# Side-chain swaps in a minibinder against a bacterial S24/S26 peptidase domain protein

The target was a bacterial Peptidase S24/S26A/S26B/S26C domain-containing protein, possibly represented here by a single domain.

Target sequence: MQNYNEILEKLKDILSKELDNKKVFDKDIAQSLNINYDVFRKNKQYNRVPYLEIMQFLAKRNISINWFFFNQLPESLIENTSNYIILKYQKNIIGSAGGGAINYEINPEPLVIDKQLLDYINSSYKYTEVLEVFGESMEPDIKDGSLIFIDKSKKDIDDKNIFLINTKDGLYVKSINVNNDKVILKSNNHTFNDIYLDIDEVDVIGKVCGLLISI

Starting design, a 64-residue minibinder: MTQEQKIDLKMLIELLQTKRLLQFIEDNFGEEEYKEIEEIFYENTAIWMARLEEEKRQVREANQ

This is the structural model for those sequences.
Amino acid sequence: MQNYNEILEKLKDILSKELDNKKVFDKDIAQSLNINYDVFRKNKQYNRVPYLEIMQFLAKRNISINWFFFNQLPESLIENTSNYIILKYQKNIIGSAGGGAINYEINPEPLVIDKQLLDYINSSYKYTEVLEVFGESMEPDIKDGSLIFIDKSKKDIDDKNIFLINTKDGLYVKSINVNNDKVILKSNNHTFNDIYLDIDEVDVIGKVCGLLISI
Amino acid sequence: MTQEQKIDLKMLIELLQTKRLLQFIEDNFGEEEYKEIEEIFYENTAIWMARLEEEKRQVREANQ
Repeated sequence: MQNYNEILEKLKDILSKELDNKKVFDKDIAQSLNINYDVFRKNKQYNRVPYLEIMQFLAKRNISINWFFFNQLPESLIENTSNYIILKYQKNIIGSAGGGAINYEINPEPLVIDKQLLDYINSSYKYTEVLEVFGESMEPDIKDGSLIFIDKSKKDIDDKNIFLINTKDGLYVKSINVNNDKVILKSNNHTFNDIYLDIDEVDVIGKVCGLLISI
Repeated sequence: MTQEQKIDLKMLIELLQTKRLLQFIEDNFGEEEYKEIEEIFYENTAIWMARLEEEKRQVREANQ
């Protein structure tokens, strides 16, 4: 939930746009919420959010209450909704052999997932994303066109797991060996060459915790 | 996903977020305050659901 200072800044932004970008003061906010200014000052001092008055303000203006209090992006979704979680799904396909210059912020699609699936693969509810992988460098373990579940809270490298890795050459899905200040990106498909990088060239994004393959 | 499926998912997101905010309000407010907030929320959610239904209708027409 947002703190009161963030809420006040959003209210100021809404009111400023209504006043042709004029500066908005605390008294203007209090008046718009139909709150006595002394009460408003006490609410601010004691971090007492006047949710009813704010929701009335938003409803009168046909502003989405959900948008105002929460980001509309899937990663901001409610924790206590039933059994479902909405994950970011990246259709900008990551080449398992690398070479995809993926802007990780390009318009992800939402994917609705049962919490039990994330529990089964031991992947974080908050930090899991789903990516489509193409290429053969991780076959037979990861087939071309597979969906991979990446837990972005798990970045500790080990030689038994597969990771999503950002480099200047793009995103890779590989096993990793570290030797001194060298990093070896290993392909499960031995017809592909290992990639050798300096440790400062490697940004581990997360661990591959799950895999979904179509037959 | 089709454009219609994306809109259906946006509707699900609206309902899930509404449920979360109502639960937060129920946990932190008295029953009388909760009921008044609940009414405002359902009305606001209904408006945005109707806008998404209209968007969905427009997508169906554009696919003709």

The site was mostly helical. It offered nonpolar side chains, including Y51, L52, M55, I65, F69 and F70, alongside the polar N66 and a loop running from N62 to S64. The binder lay across it with two helices.

All structures and binding outcomes described here were computed, and none was measured. Each variant was compared with the baseline, the best design up to that point.

## 1. L21->D

For the L21->D variant, predicted binding to the target deteriorated. In the binder's first helix, L21 had rested against the target's F69 and F70, whereas the aspartate variant could not be placed reliably. A short, charged side chain was probably a poor partner for those aromatic rings.

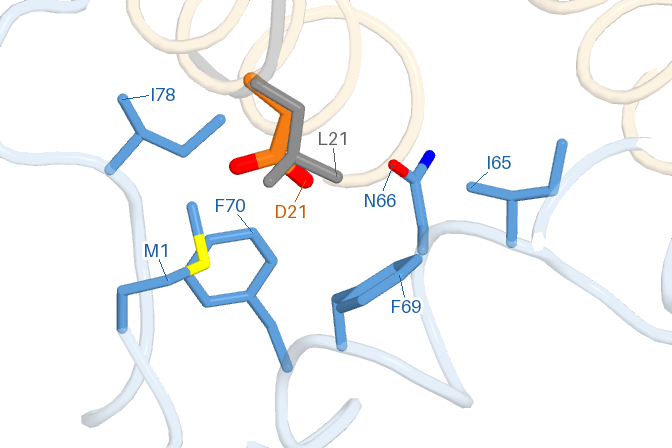
L21->D laid onto the earlier pose, with the old side chain gray, the new one orange and target residues, including F69 and F70, blue. Each close-up shows one of several predicted models, with close polar atoms joined by dashes; the discussion ignores those that don't recur across predictions.

## 2. F24->W

With F24->W, the binder was predicted to grip the target about as well as before. Both rings reached the target's M1 and Y51 from the first helix, so the larger indole apparently fitted without finding a new partner. F24 stayed.

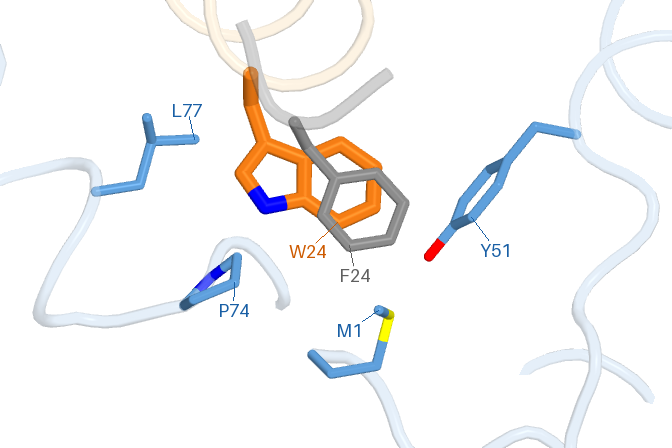
F24->W beside target residues M1, Y51, P74 and L77.

## 3. I40->F

On this prediction, I40->F made binding weaker. I40, in the binder's second helix, had lain against the target's M55 and Q56, and phenylalanine left no dependable pose. The rigid ring may have been the wrong shape for that space, despite being nonpolar.

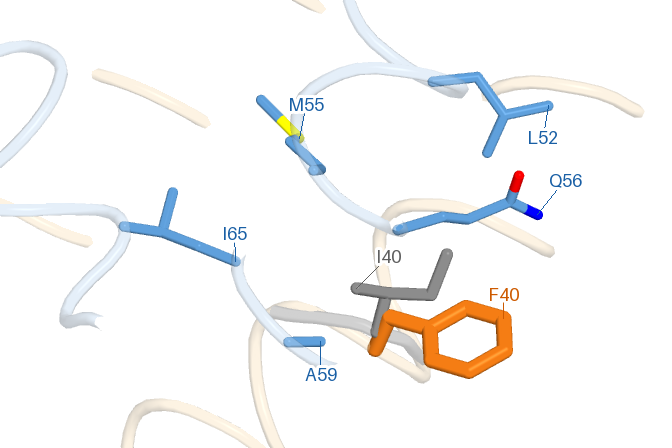
I40->F laid onto the earlier pose, near target residues L52, M55 and Q56.

## 4. N44->Y

For the N44->Y variant, modelled binding worsened. From the second helix, N44 had hydrogen-bonded to the backbone of the target's I63 and I65 while leaning on I65. The variant's placement was uncertain. An amide can both donate and accept hydrogen bonds at short reach, a geometry that tyrosine probably could not reproduce.

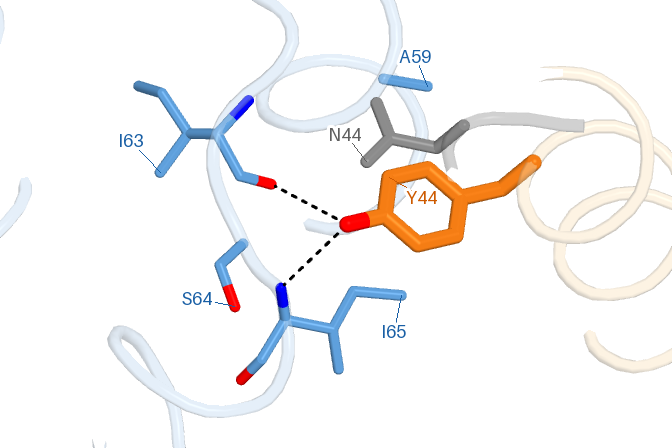
N44->Y with target residues A59, I63, S64 and I65.

## 5. Q17->W

With Q17->W, the binder's computed grip stayed about the same. Q17, in the first helix, had touched the target's N66. Tryptophan kept that contact and added F70, but the binder's L9 lost the target's V112. Gain and loss may have cancelled, and the swap was not kept.

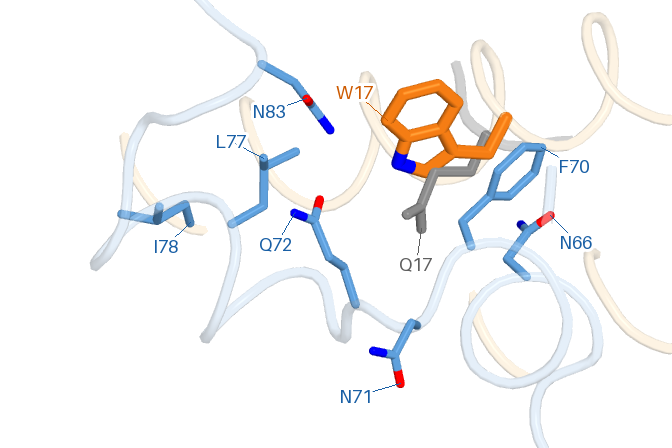
Q17->W among target residues including N66, F70 and I78.

## 6. Q17->N

On this prediction, Q17->N made little difference to binding. Asparagine also reached the target's N66 and F70. The pose shifted, bringing the binder's E14 snugly against N66 and parting its L9 from the target's V112. Since larger and smaller residues fared alike, position 17 seemed tolerant, and Q17 remained.

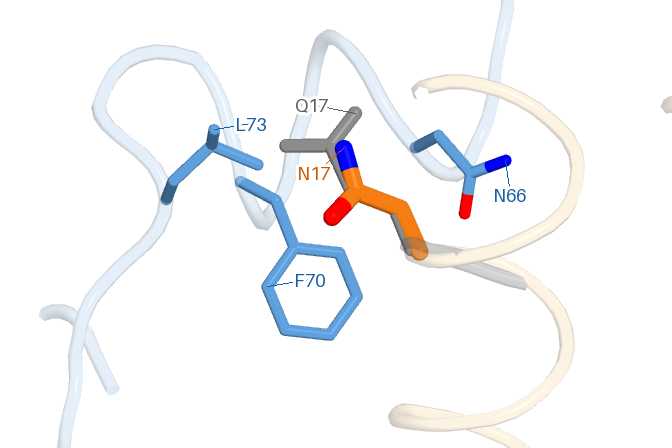
Q17->N near target residues N66, F70 and L73, with the old binder laid onto the new pose.

## 7. I40->G

For the I40->G variant, binding was predicted to deteriorate. The side chain that had met the target's M55 and Q56 was gone, and no trustworthy pose emerged. Glycine also tends to destabilize helices. Together with the phenylalanine result, this suggested a need for a medium-sized aliphatic residue.

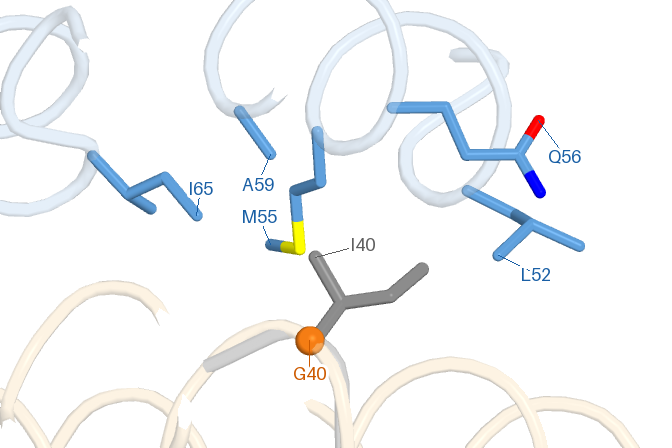
I40->G laid onto the earlier pose, beside target residues M55, Q56 and A59.

## 8. L21->A

With L21->A, the binder was expected to hold the target less well. Leucine had reached the target's F69 and F70, but the alanine variant had no clear placement. Because alanine carries no charge, the loss of nonpolar bulk was a plausible cause common to both swaps at this position.

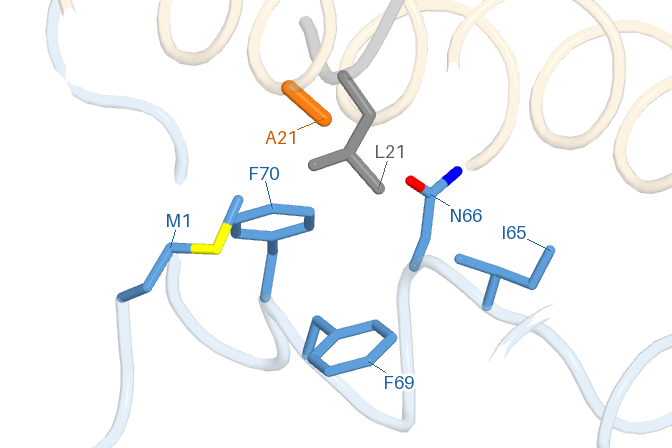
L21->A facing target residues including M1, F69 and F70.

## 9. R20->K

On this prediction, R20->K left binding much as it was. In the first helix, arginine had touched the target's I78. Lysine touched F70 instead, and the binder's L9 lost the target's V112. One long, positive side chain seemed as serviceable as the other, so the baseline stood.

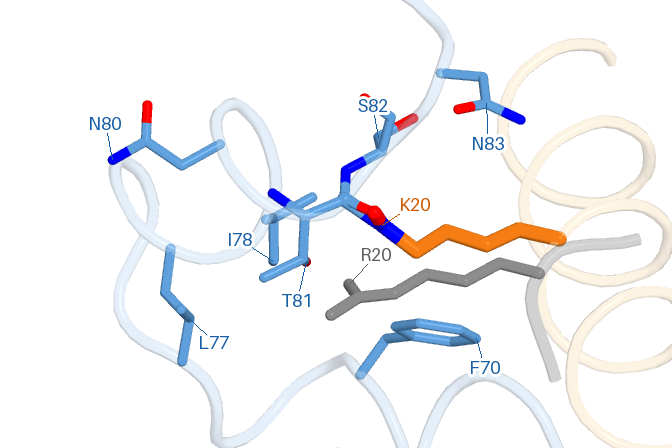
R20->K with target residues including F70, L77 and I78.

## 10. Q23->S

For the Q23->S variant, predicted binding was essentially unchanged. Neither residue made lasting contact from this first-helix position. The pose shifted, and the binder's L9 met the target's I78, its I13 met P74, and its K10 formed a salt bridge with E75. These added contacts brought no clear benefit, and the swap was set aside.

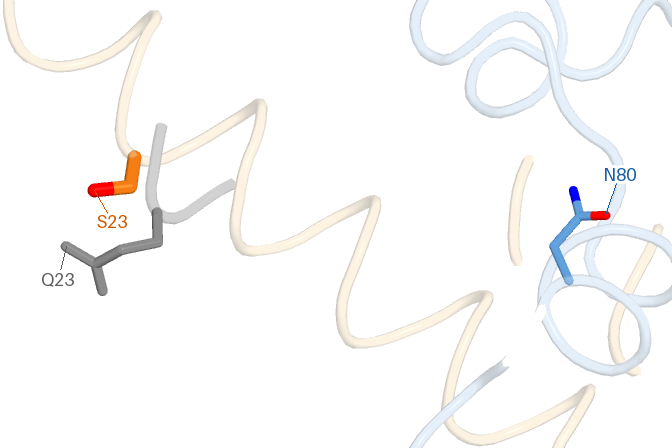
Q23->S with target residue N80.

## 11. W48->L

With W48->L, the binder's modelled grip weakened. W48, in the second helix, had covered the target's loop residues I63 and S64, while the leucine variant could not be positioned with confidence. A broad, flat ring may have suited that loop better than a smaller, branched side chain.

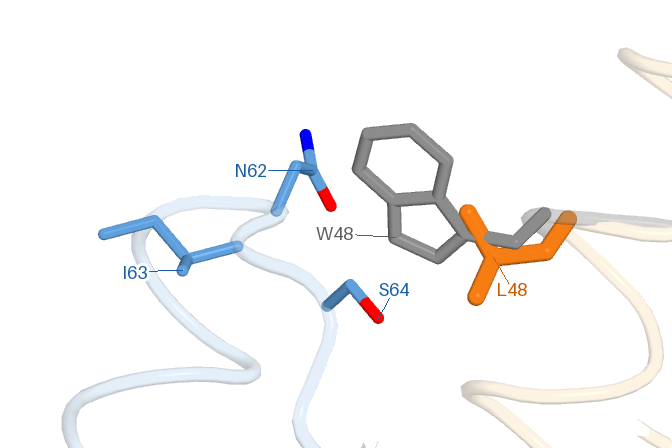
W48->L laid onto the earlier pose, by target residues N62, I63 and S64.

## 12. F41->V

On this prediction, F41->V made binding far stronger. F41, in the second helix, had pressed against the target's M55, I65 and N66. Valine kept M55 and I65 but no longer touched N66, and in the shifted pose the binder's I25 gained the target's Y51. The ring had perhaps been too bulky, with valine letting the helices settle more favorably while still covering the nonpolar patch. This variant became the baseline.

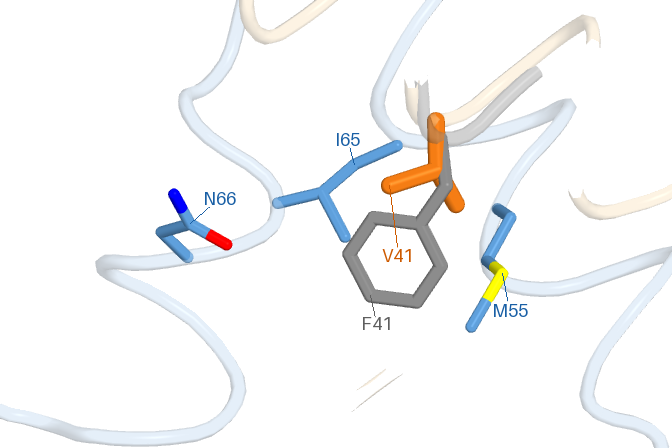
F41->V against target residues M55, I65 and N66.

## 13. Q5->E

For the Q5->E variant, computed binding stayed about level with the new baseline. Neither glutamine nor glutamate, early in the first helix, engaged the target consistently, which probably explained why the added charge mattered little. Q5 was retained.

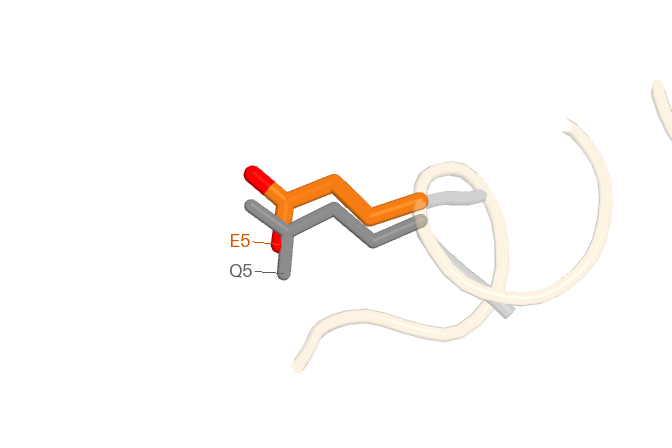
Q5->E with the old binder laid onto the new pose and no target residue near enough to draw.

## 14. R20->I

With R20->I, the binder was predicted to grip the target better. In the V41 baseline, R20 lay against the target's F70, and isoleucine kept that partner as the pose shifted. A compact nonpolar residue may have suited the ring better than flexible, charged arginine or lysine, although the contacts alone did not explain the gain. I20 joined V41 in the baseline.

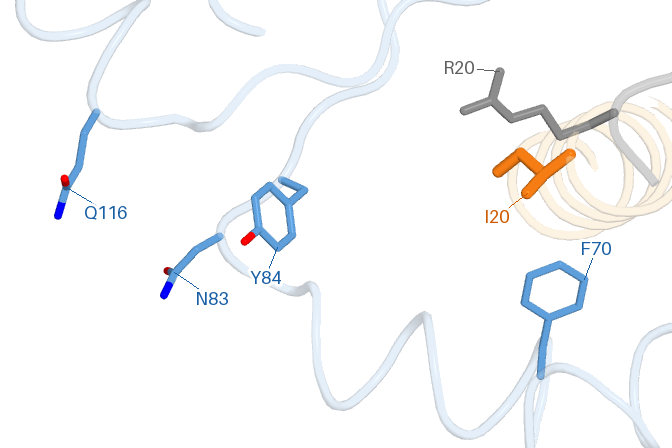
R20->I near target residues F70, N83, Y84 and Q116.

## 15. N44->Y

On this prediction, N44->Y made binding far weaker than in the baseline carrying V41 and I20. The binder's N44 had still been bonded to the backbone of the target's I63 and I65, and tyrosine again gave no reliable pose. Gains elsewhere had apparently not made the amide dispensable.

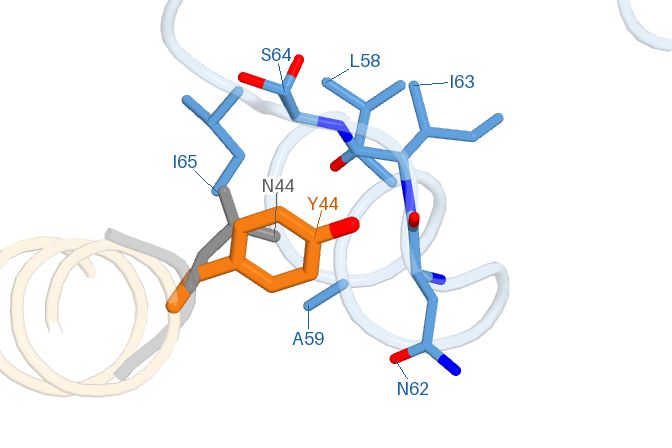
N44->Y laid onto the earlier pose, with target residues including I63, S64 and I65.

## 16. N44->S

For the N44->S variant, predicted binding deteriorated sharply. Serine still touched the target's I65 but made neither of asparagine's hydrogen bonds to the backbone of I63 and I65, probably because it was too short. With a small and a large replacement both faring badly, those bonds looked like the main contribution of N44, which stayed.

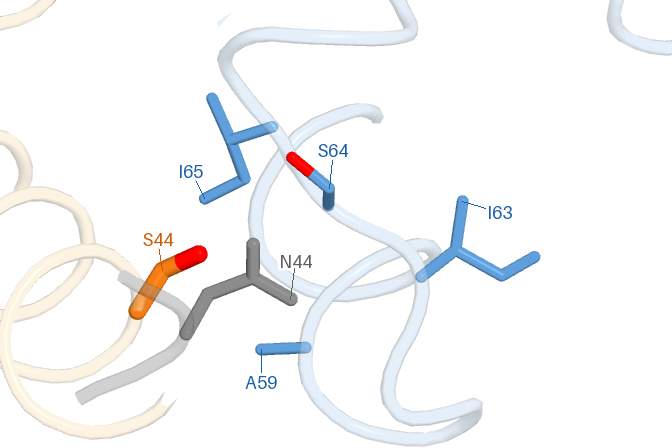
N44->S beside target residues A59, I63, S64 and I65.

## 17. F29->I

With F29->I, the binder's computed hold on the target improved. F29, in the loop between the binder's helices, had rested on the target's Y51, which isoleucine only grazed. The binder's E33 gained contact with the target's L52 but also came near the like-charged E53. The new packing may have outweighed these costs, though the contacts gave no clear explanation. The swap was carried forward.

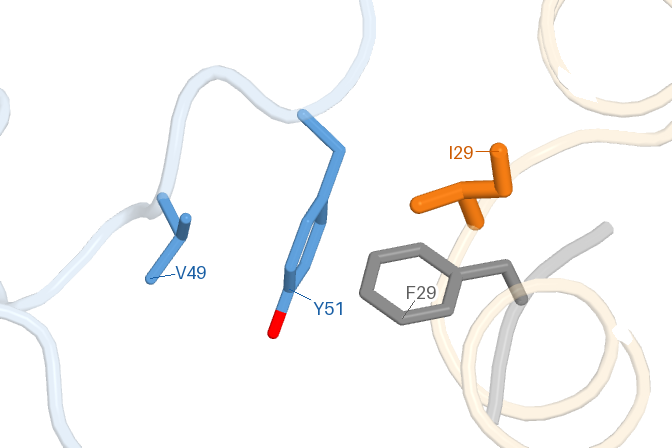
F29->I with target residues V49 and Y51.

## The best design and what the target favored

The best design combined F41->V, R20->I and F29->I. It was predicted to bind far better than the start, with a confidently modelled interface.

Final sequence: MTQEQKIDLKMLIELLQTKILLQFIEDNIGEEEYKEIEEIVYENTAIWMARLEEEKRQVREANQ

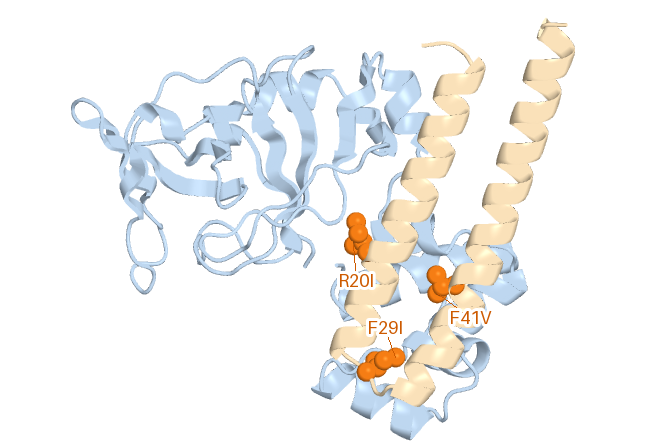
The final complex, with the target pale blue, the binder pale orange and the side chains that differ from the start as orange spheres.

The predictions favored a closely fitted nonpolar core: the binder's L21 against the target's F69 and F70, its I40 against M55, and a small, branched V41 against M55 and I65. They preferred isoleucine at binder positions 20 and 29, and the broad W48 beside the target's S64.

Among polar contacts, they favored asparagine at binder position 44, bonded to the target's backbone at I63 and I65. The binder's E14 and T18 hydrogen-bonded to the target's N66 in both the starting and final designs, but were never swapped. Binder positions 5, 17, 23 and 24 tolerated the swaps tried without clear benefit.

The choices to avoid, on these predictions, were a short side chain at binder position 21, glycine at 40, phenylalanine at 40 or 41, leucine at 48, and replacements at 44 that gave up the backbone hydrogen bonds.